The target was a VOC family protein from Alphaproteobacteria.

Target sequence: MADHGTFHWNELSTTDVEGAKAFYSEVVGWSYDEMPNMSGGTYWIAKSGDAMAGGLMDMPEAAPAGTPPHWMSYLAIDDVDSAIAKVPGLGGTVLVEAFDIPNIGRMAVIQDPQGAVISLMTPAAQG

Starting nanobody (VHH), numbered sequentially like the target: EVQLVESGGGLVQAGGSLRLSCVASGIKSSFYNAAWYRQPPGNERDWVATIFSDDTHYADSVKGRFTVSRDNAKNTLYLQMNSLEPEDTATYYCWDYYREIWGQGTLVTVSS

Predicted complex (target, then binder):
């Protein structure tokens, strides 16, 4: 039920999730809820008051060693398949073709013509 | 089919240089988050170098001697290897994180 074309989620992959949690607690006042297992490790939901602010997690094991901590933004999109079909013709690159994540949604990863990377997601109807 | 193909390996004298290439075929790849690993004979695969966006990172054993780079126009990731030592002998593999694929490897042999 995310609105098409709006930022749906933001997510930190980091080498020290406890350190990151402490840092953002001090800088922006975040608190955290632990999310049920998403396969391999703990996912933390950052909250500003009652509002969900984003996710924090350990760097995936598949990521190359030396990958620096980074944020990934997710845009909500009604039909991710239709959207990514346009990307090559507009000078962008589809980095990850659309795939389903059970109970979460259908997502893809793209790069715009200037080199920025962002994820697109068609959220699952209701989790 | 999407594939990564490494090339540029071979026999080289210690102190020499080689440039490895990893070409993505079947689909365009930006190599936004990509890496080189190597597997010495009879050993485990070891990390060599990573490129993330425009940042590069290196294992201590190769820092200052090896340089990872990419050329998006050629859909290619490179590893420039200078001042090669016999301990650099290995099969070198590229890894494209977002596509989750490995290349098939190219053998580098450094003779003393």
């Amino acid at each position: 039920m995310a609105d098409h074309g709006t930022f749906h989620w933001n997510e930190l992959s980091t080498t020290d999730v406890e350190g990151a949690k402490a840092f953002y607690s001090e800088v922006v006042g975040w608190s955290y809820d632990e999310m049920p297992n998403m396969s391999g490790g703990t996912y933390w939901i950052a909250k500003s008051g009652d509002a969900m602010a984003g996710g924090l997690m350990d760097m995936p094991e598949a990521a190359p060693a030396g990958t620096p901590p980074h944020w990934m933004s997710y845009l909500a999109i009604d039909d991710v398949d239709s959207a990514i079909a346009k990307v090559p013709g507009l000078g962008g690159t589809v980095l990850v073709e659309a795939f389903d994540i059970p109970n979460i949604g259908r997502m893809a990863v793209i790069q715009d013509p200037q080199g920025a990377v962002i994820s697109l997601m068609t959220p699952a109807a209701q989790g | 089919e999407v594939q990564l193909v490494e090339s540029g390996g071979g026999l080289v004298q210690a102190g020499g240089s080689l440039r490895l290439s990893c070409v993505a075929s079947g689909i365009k790849s930006s190599f936004y988050n990509a890496a080189w690993y190597r597997q010495p004979p009879g050993n485990e695969r070891d990390w060599v170098a990573t490129i993330f966006s425009d940042d590069t990172h290196y294992a201590d054993s190769v820092k200052g001697r090896f340089t990872v780079s990419r050329d998006n126009a050629k859909n290619t990731l490179y590893l420039q290897m200078n001042s090669l030592e016999p301990e650099d002998t290995a099969t070198y593999y590229c890894w494209d994180y977002y596509r989750e694929i490995w290349g098939q490897g190219t053998l580098v042999t450094v003779s003393s």

All structures, and the effect of every sequence change, were predicted computationally rather than measured.

## Step 1: N33F

According to the model, N33F likely weakened binding greatly. In the parent, the best design so far, N33 of CDR1 lay against P64 in a target loop and hydrogen-bonded to the target's T67. Phenylalanine touched both residues but could not form that bond. The binder's Y37 also lost its hydrogen bond to the target's A65 backbone, and its F52 lost contact with T67. The ring probably unsettled a site suited to a small polar group, and the parent was kept.

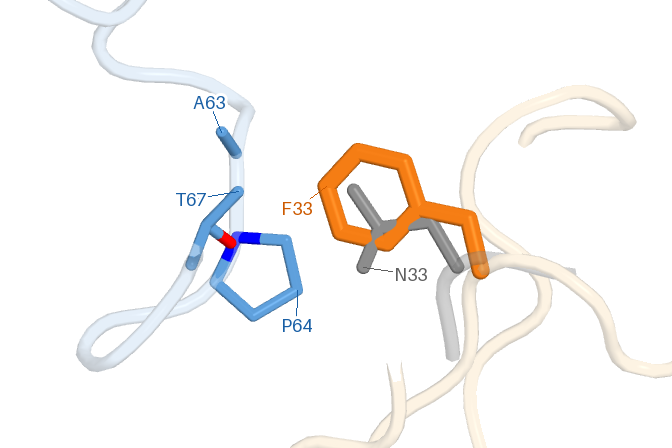
N33F beside target residues A63, P64 and T67, with the old side chain in gray, the new one in orange and the target's residues in blue. Throughout, dashed lines are the polar contacts of just the one model drawn; the text goes by what most predictions agree on, which may be fewer bonds.

## Step 2: Y97I

The Y97I variant was predicted to bind far less tightly than the parent. Y97, in CDR3, had rested against A62, A63 and P64 of the same target loop. With isoleucine, the model could not place the binder reliably. A flat ring offers a broad face to alanine and proline, and a shorter, branched side chain may have been unable to cover them. Tyrosine stayed.

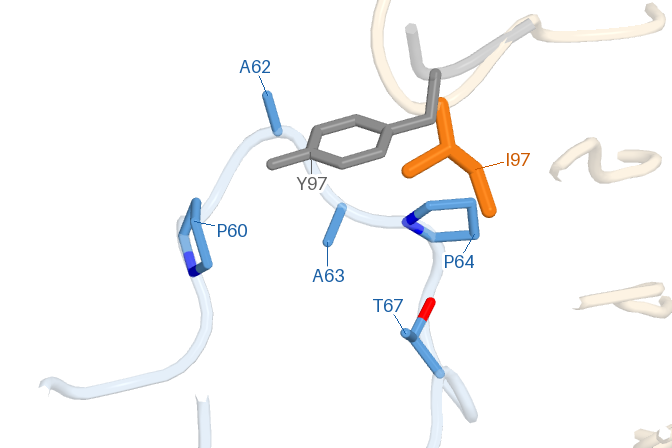
Y97I overlaid on the parent's pose, near target residues P60, A62, A63 and P64.

## Step 3: Y32F + Y97H

With Y32F + Y97H in the sequence, predicted affinity was lower. In CDR1, F32 lay against the target's strand residue V117, as tyrosine had. H97 kept the contacts with the target's A62, A63 and P64 and added a hydrogen bond to the A62 backbone. The contacts therefore did not explain the decline, which could not be assigned to either mutation. Neither was retained.

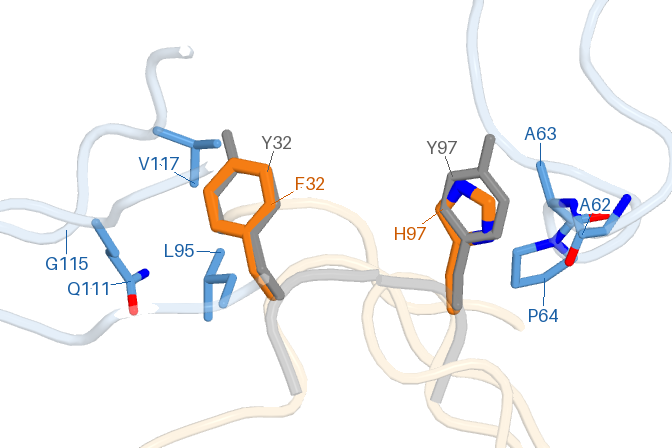
Y32F + Y97H with target residues A62, A63, P64, Q111 and V117.

## Step 4: Y32V

Compared with the parent, the Y32V variant was probably the weaker binder. Valine still touched the target's V117 and also met Q111. Elsewhere, the binder's Y37 gained contact with the target's P64, and its Y98 with V117. However, binder residues N33 and T50 both came away from P64, and N33 lost its hydrogen bond to T67. The smaller side chain seemed to let the binder shift, at the expense of its hold on the loop. The mutation was discarded.

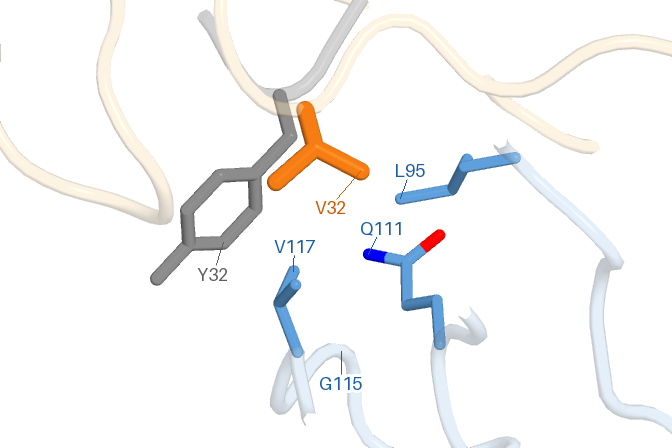
Y32V near target residues L95, Q111, G115 and V117.

## Step 5: F52L + H57S

For F52L + H57S, the computed change in binding was a large decrease. Both positions lie in CDR2. In the parent, F52 had sat against the target's T67, P68 and H70, and H57 against G66 and P68. The variant gave no dependable model of the complex. Removing both rings plausibly left P68 poorly covered, although this step could not separate the two effects. The parent was unchanged.

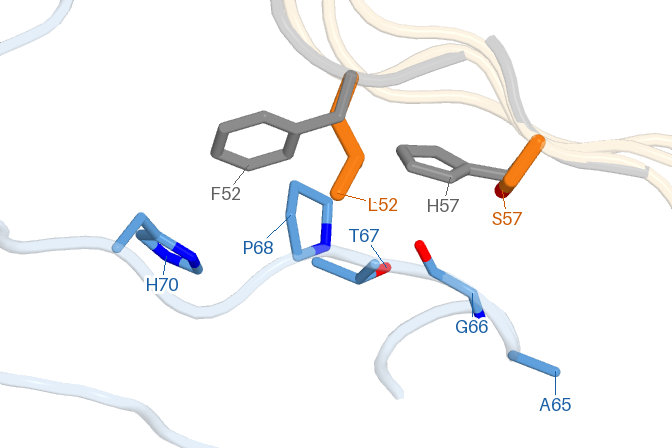
F52L + H57S overlaid on the parent's pose, beside target residues G66, T67, P68 and H70.

## Step 6: T50F

Computationally, the binder carrying T50F compared very unfavorably with the parent. T50, in CDR2, had both touched the target's P64 and hydrogen-bonded to the backbone of A65. With phenylalanine, the binding orientation became uncertain. The mutation removed a hydroxyl and added considerable bulk close to the target backbone, and either change could have been responsible. Threonine was kept.

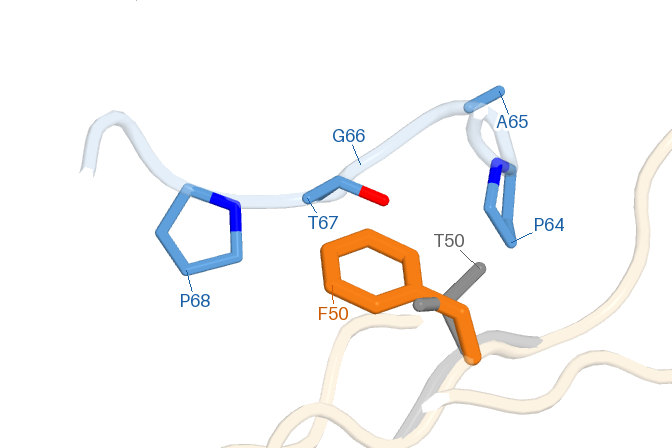
T50F overlaid on the parent's pose, with target residues P64, A65, G66 and T67.

## Step 7: D55T

The model indicated that D55T likely enhanced binding. D55, in CDR2, had made no consistent contact with the target, and threonine only grazed the target's P68. So marginal a contact hardly explained the gain. Removing a negative charge near a nonpolar proline may have helped, as may a change in the shape of CDR2. The D55T variant became the parent.

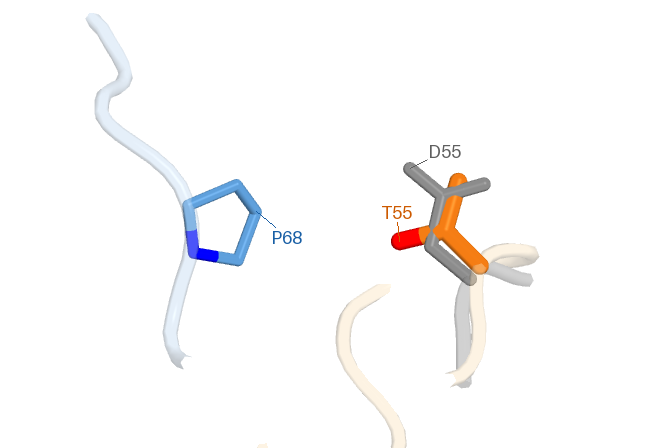
D55T and target residue P68.

## Step 8: A35Y

The A35Y variant was expected to bind much less tightly than the new parent. The methyl group of A35, in CDR1, had touched the target's P64, which was also surrounded by binder residues N33, T50, W95 and Y97. With tyrosine, the model found no convincing arrangement of the two proteins. Alanine probably left room for the proline, and a large ring would have competed for that space. The mutation was dropped.

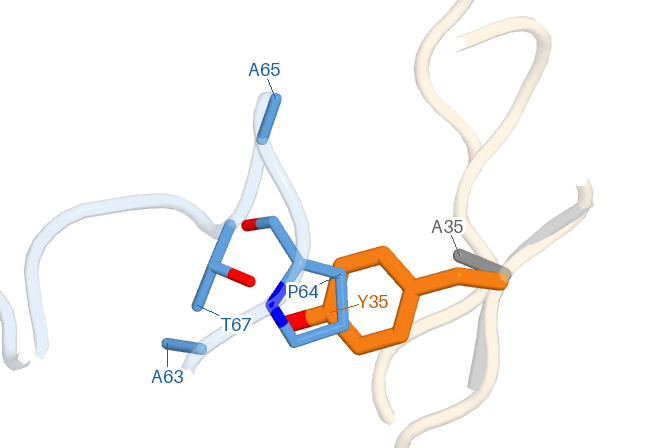
A35Y overlaid on the parent's pose, near target residues A63, P64, A65 and T67.

## Step 9: Y97D

Once Y97D was introduced, modelled affinity fell sharply. Aspartate kept the contact with the target's P64 but lost those with A62 and A63. Nearby in CDR3, R99 no longer lay against the target's L95 or hydrogen-bonded to its backbone. A short, charged side chain was probably a poor match for the nonpolar loop residues, and the disturbance appeared to spread along CDR3. Y97 was retained.

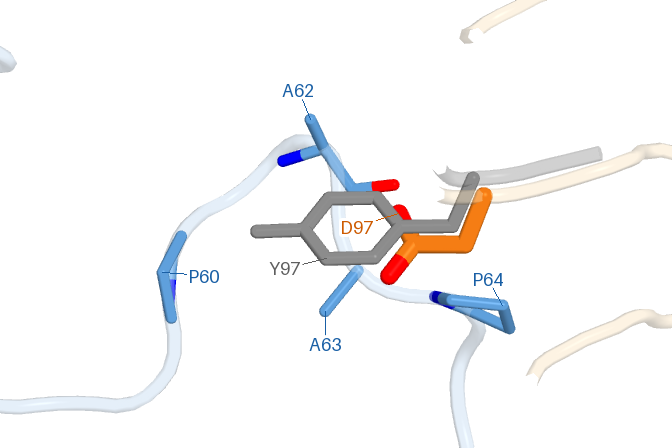
Y97D with target residues P60, A62, A63 and P64.

## Step 10: Y32F + R99L

Against the parent, the Y32F + R99L variant was predicted to be by far the weaker binder. Y32 had touched the target's V117, while R99 had rested on L95 and hydrogen-bonded to the backbone of V94 and L95. No reliable complex emerged for the variant. Leucine has no side-chain donor for the backbone carbonyls of a strand, which offered a plausible explanation, but Y32F was never tested alone and may have contributed. Both mutations were set aside.

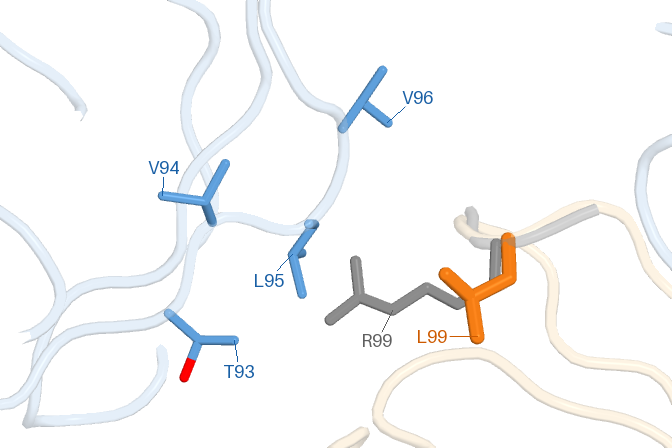
R99L overlaid on the parent's pose, beside target residues T93, V94, L95 and V96.

## Step 11: F52Y + Y97W

The predicted effect of F52Y + Y97W was a large loss of binding. Y52 preserved the contacts with the target's T67, P68 and H70. W97 covered A62, A63 and P64 of the target, reached P60 and hydrogen-bonded to the A62 backbone. These contacts did not account for the result, and neither mutation could be singled out. As in step 3, an added hydrogen bond did not guarantee a better prediction. The parent stood.

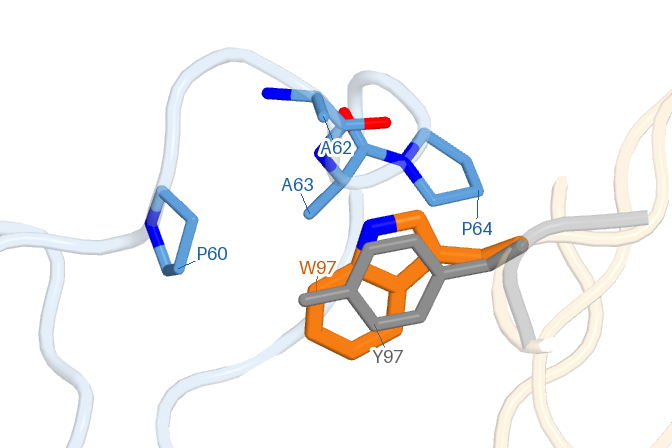
Y97W near target residues P60, A62, A63 and P64.

## Step 12: Y97F

In the calculation, the binder carrying Y97F fared far worse than the parent. Phenylalanine differs from tyrosine only in lacking the hydroxyl, yet the binder could no longer be positioned with confidence. Y97 had lain against the target's A62, A63 and P64 without any evident hydrogen bond to them, so the contacts left this sensitivity unexplained. An aromatic ring alone was apparently not enough, and tyrosine remained.

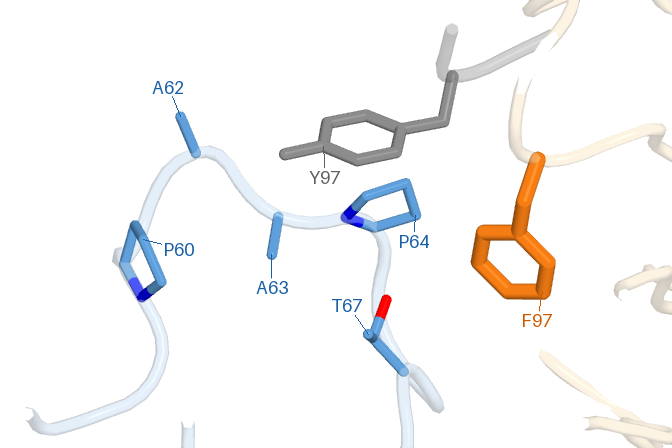
Y97F overlaid on the parent's pose, with target residues P60, A62, A63 and P64.

## Step 13: F52L

Judging by the model, F52L likely diminished binding severely. This step isolated one mutation from step 5, and again the placement of the binder was unresolved. Leucine is hydrophobic, but it probably could not replace the flat surface that F52 presented to the target's T67, P68 and H70. Since F52L alone was enough for a large predicted loss, the effect of H57S remained unknown. F52 was kept.

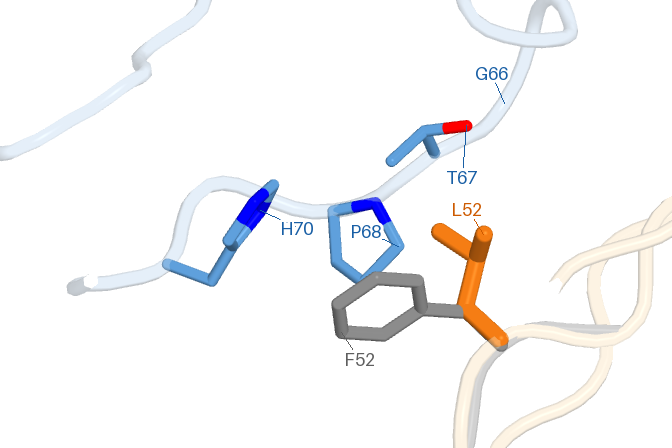
F52L overlaid on the parent's pose, near target residues G66, T67, P68 and H70.

## Step 14: Y32I + Y98W

The Y32I + Y98W variant was modelled as binding far less tightly than the parent. Y98, in CDR3, had rested on a hydrophobic patch formed by the target's strand residues L95, V96 and V109, while Y32 touched V117. The variant yielded no trustworthy structure of the complex. Tryptophan may have been too large for the patch, or isoleucine may have shifted the binder as valine seemed to in step 4. Neither mutation was carried forward.

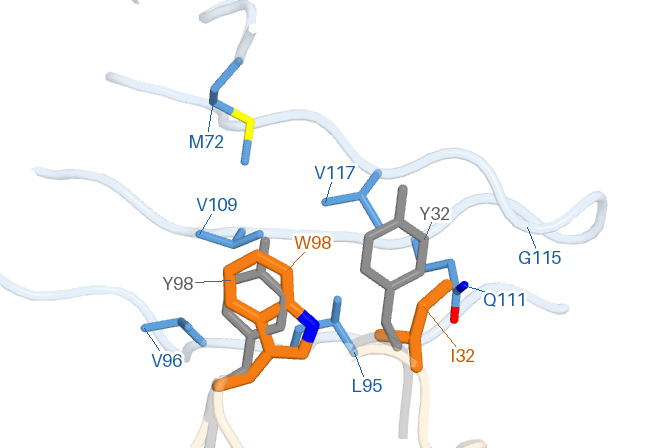
Y32I + Y98W overlaid on the parent's pose, with target residues L95, V96, V109 and V117.

## Step 15: S30Q + N33M

With S30Q + N33M in place, computed affinity was much lower. S30, in CDR1, had hydrogen-bonded to the target's Q111, and Q30 made such a bond through its backbone. M33 touched the target's P64 and T67 but lacked the hydrogen bond to T67. The binder's R99 also lost its bond to the target's L95 backbone. The resemblance to N33F suggested a need for a polar group at position 33, although S30Q may have shared in the loss. The pair was discarded.

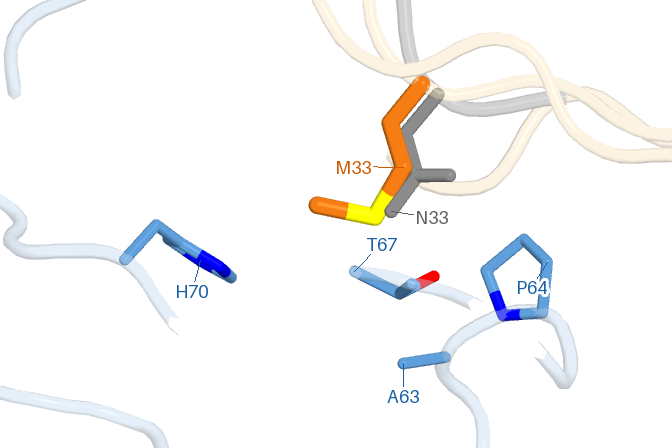
N33M beside target residues A63, P64, T67 and H70.

## Step 16: Y32D

Relative to the parent, the Y32D variant was probably a much weaker binder. Y32 had lain against the target's V117, and with aspartate the model settled on no clear binding mode. A carboxylate is costly to shield from water beside a nonpolar side chain. Together with the milder decline for valine, this suggested that both size and nonpolar surface mattered at position 32. The parent was retained.

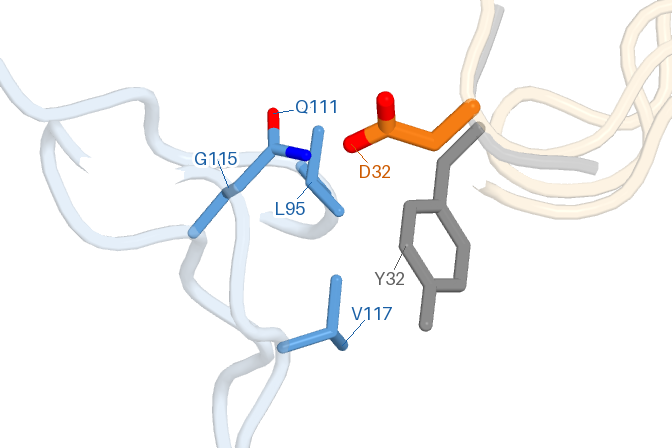
Y32D overlaid on the parent's pose, near target residues L95, Q111, G115 and V117.

## Step 17: T50W

For T50W, the calculation showed a steep decrease in binding. Like phenylalanine in step 6, tryptophan left the binder's position in doubt. Its indole can donate a hydrogen bond, but was probably too bulky to reproduce the close approach of T50 to the target's P64 and the A65 backbone. Both results pointed to limited space at this position, and threonine stayed.

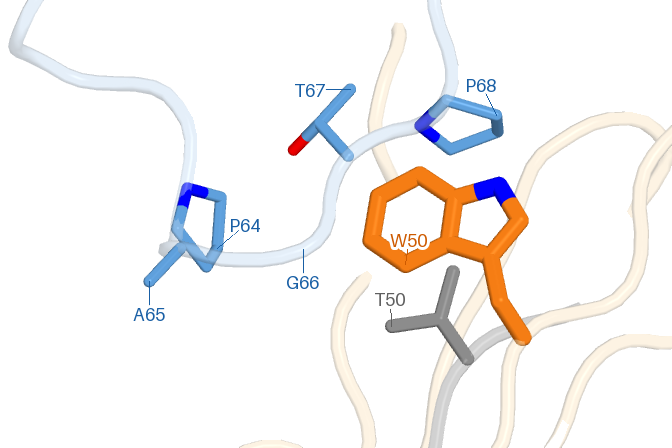
T50W with target residues P64, A65, G66 and T67.

## Step 18: S30T + R99K

Computationally, the binder carrying S30T + R99K compared favorably with the parent. T30 kept the hydrogen bond to the target's Q111 and now also nestled against T93 and Q111, plausibly through its extra methyl group. Like arginine, K99 rested on the target's L95 and hydrogen-bonded to the backbone of V94 and L95. Each mutation thus preserved the polar chemistry of its position. The added contacts were at position 30, but neither mutation was tested alone, so the credit belonged to the pair. Both were carried forward.

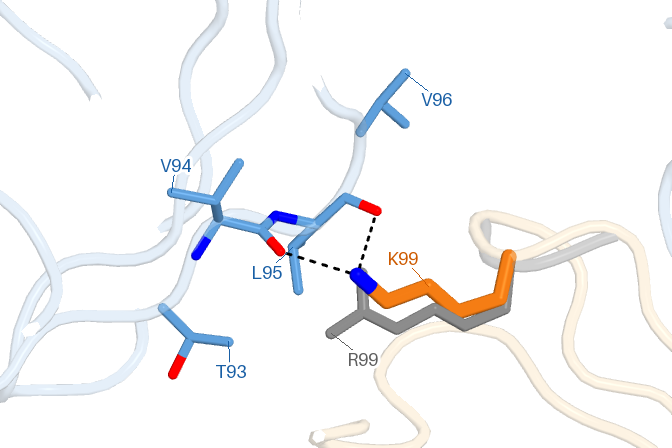
R99K beside target residues T93, V94, L95 and V96.

## The final design

The best design overall carried S30T + D55T + R99K. Its interface was modelled with confidence, and it was predicted to bind far better than the starting nanobody.

Final sequence: EVQLVESGGGLVQAGGSLRLSCVASGIKSTFYNAAWYRQPPGNERDWVATIFSDTTHYADSVKGRFTVSRDNAKNTLYLQMNSLEPEDTATYYCWDYYKEIWGQGTLVTVSS

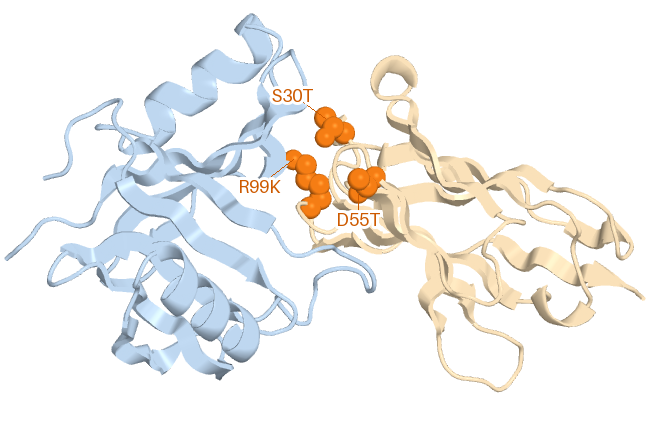
The whole final complex, with the target in pale blue, the binder in pale orange and the side chains that differ from the start as orange spheres.

## What the predictions favored

The modelled interface rested on two parts of the target. The first was the loop from A62 to P68, with neighboring H70. Here the predictions favored small binder residues close to P64: alanine at 35, and polar N33 and T50, which hydrogen-bonded to the target's T67 and the A65 backbone. Around them, tyrosine was preferred at 97 and phenylalanine at 52. Binder residues Y37, W47 and W95 also bonded to the loop backbone but were never varied, and H57 was never varied alone. At the margin, threonine was favored over aspartate at binder position 55.

The second part was the strand surface formed by the target's T93 to V96, V109, Q111 and V117. The best design met its nonpolar side chains with Y32 and Y98, Q111 with the small hydroxyl-bearing T30, and the backbone of V94 and L95 with the long, positively charged K99.

The predictions argued against bulky rings at binder positions 33, 35 and 50, aspartate at 32 or 97, and aliphatic replacements for the rings at 32, 52 and 97. Variants that gave up a hydrogen-bonding side chain at 33 or 99 also fared poorly. They favored modest changes that left the contacts around the target's P64 and the existing hydrogen bonds intact.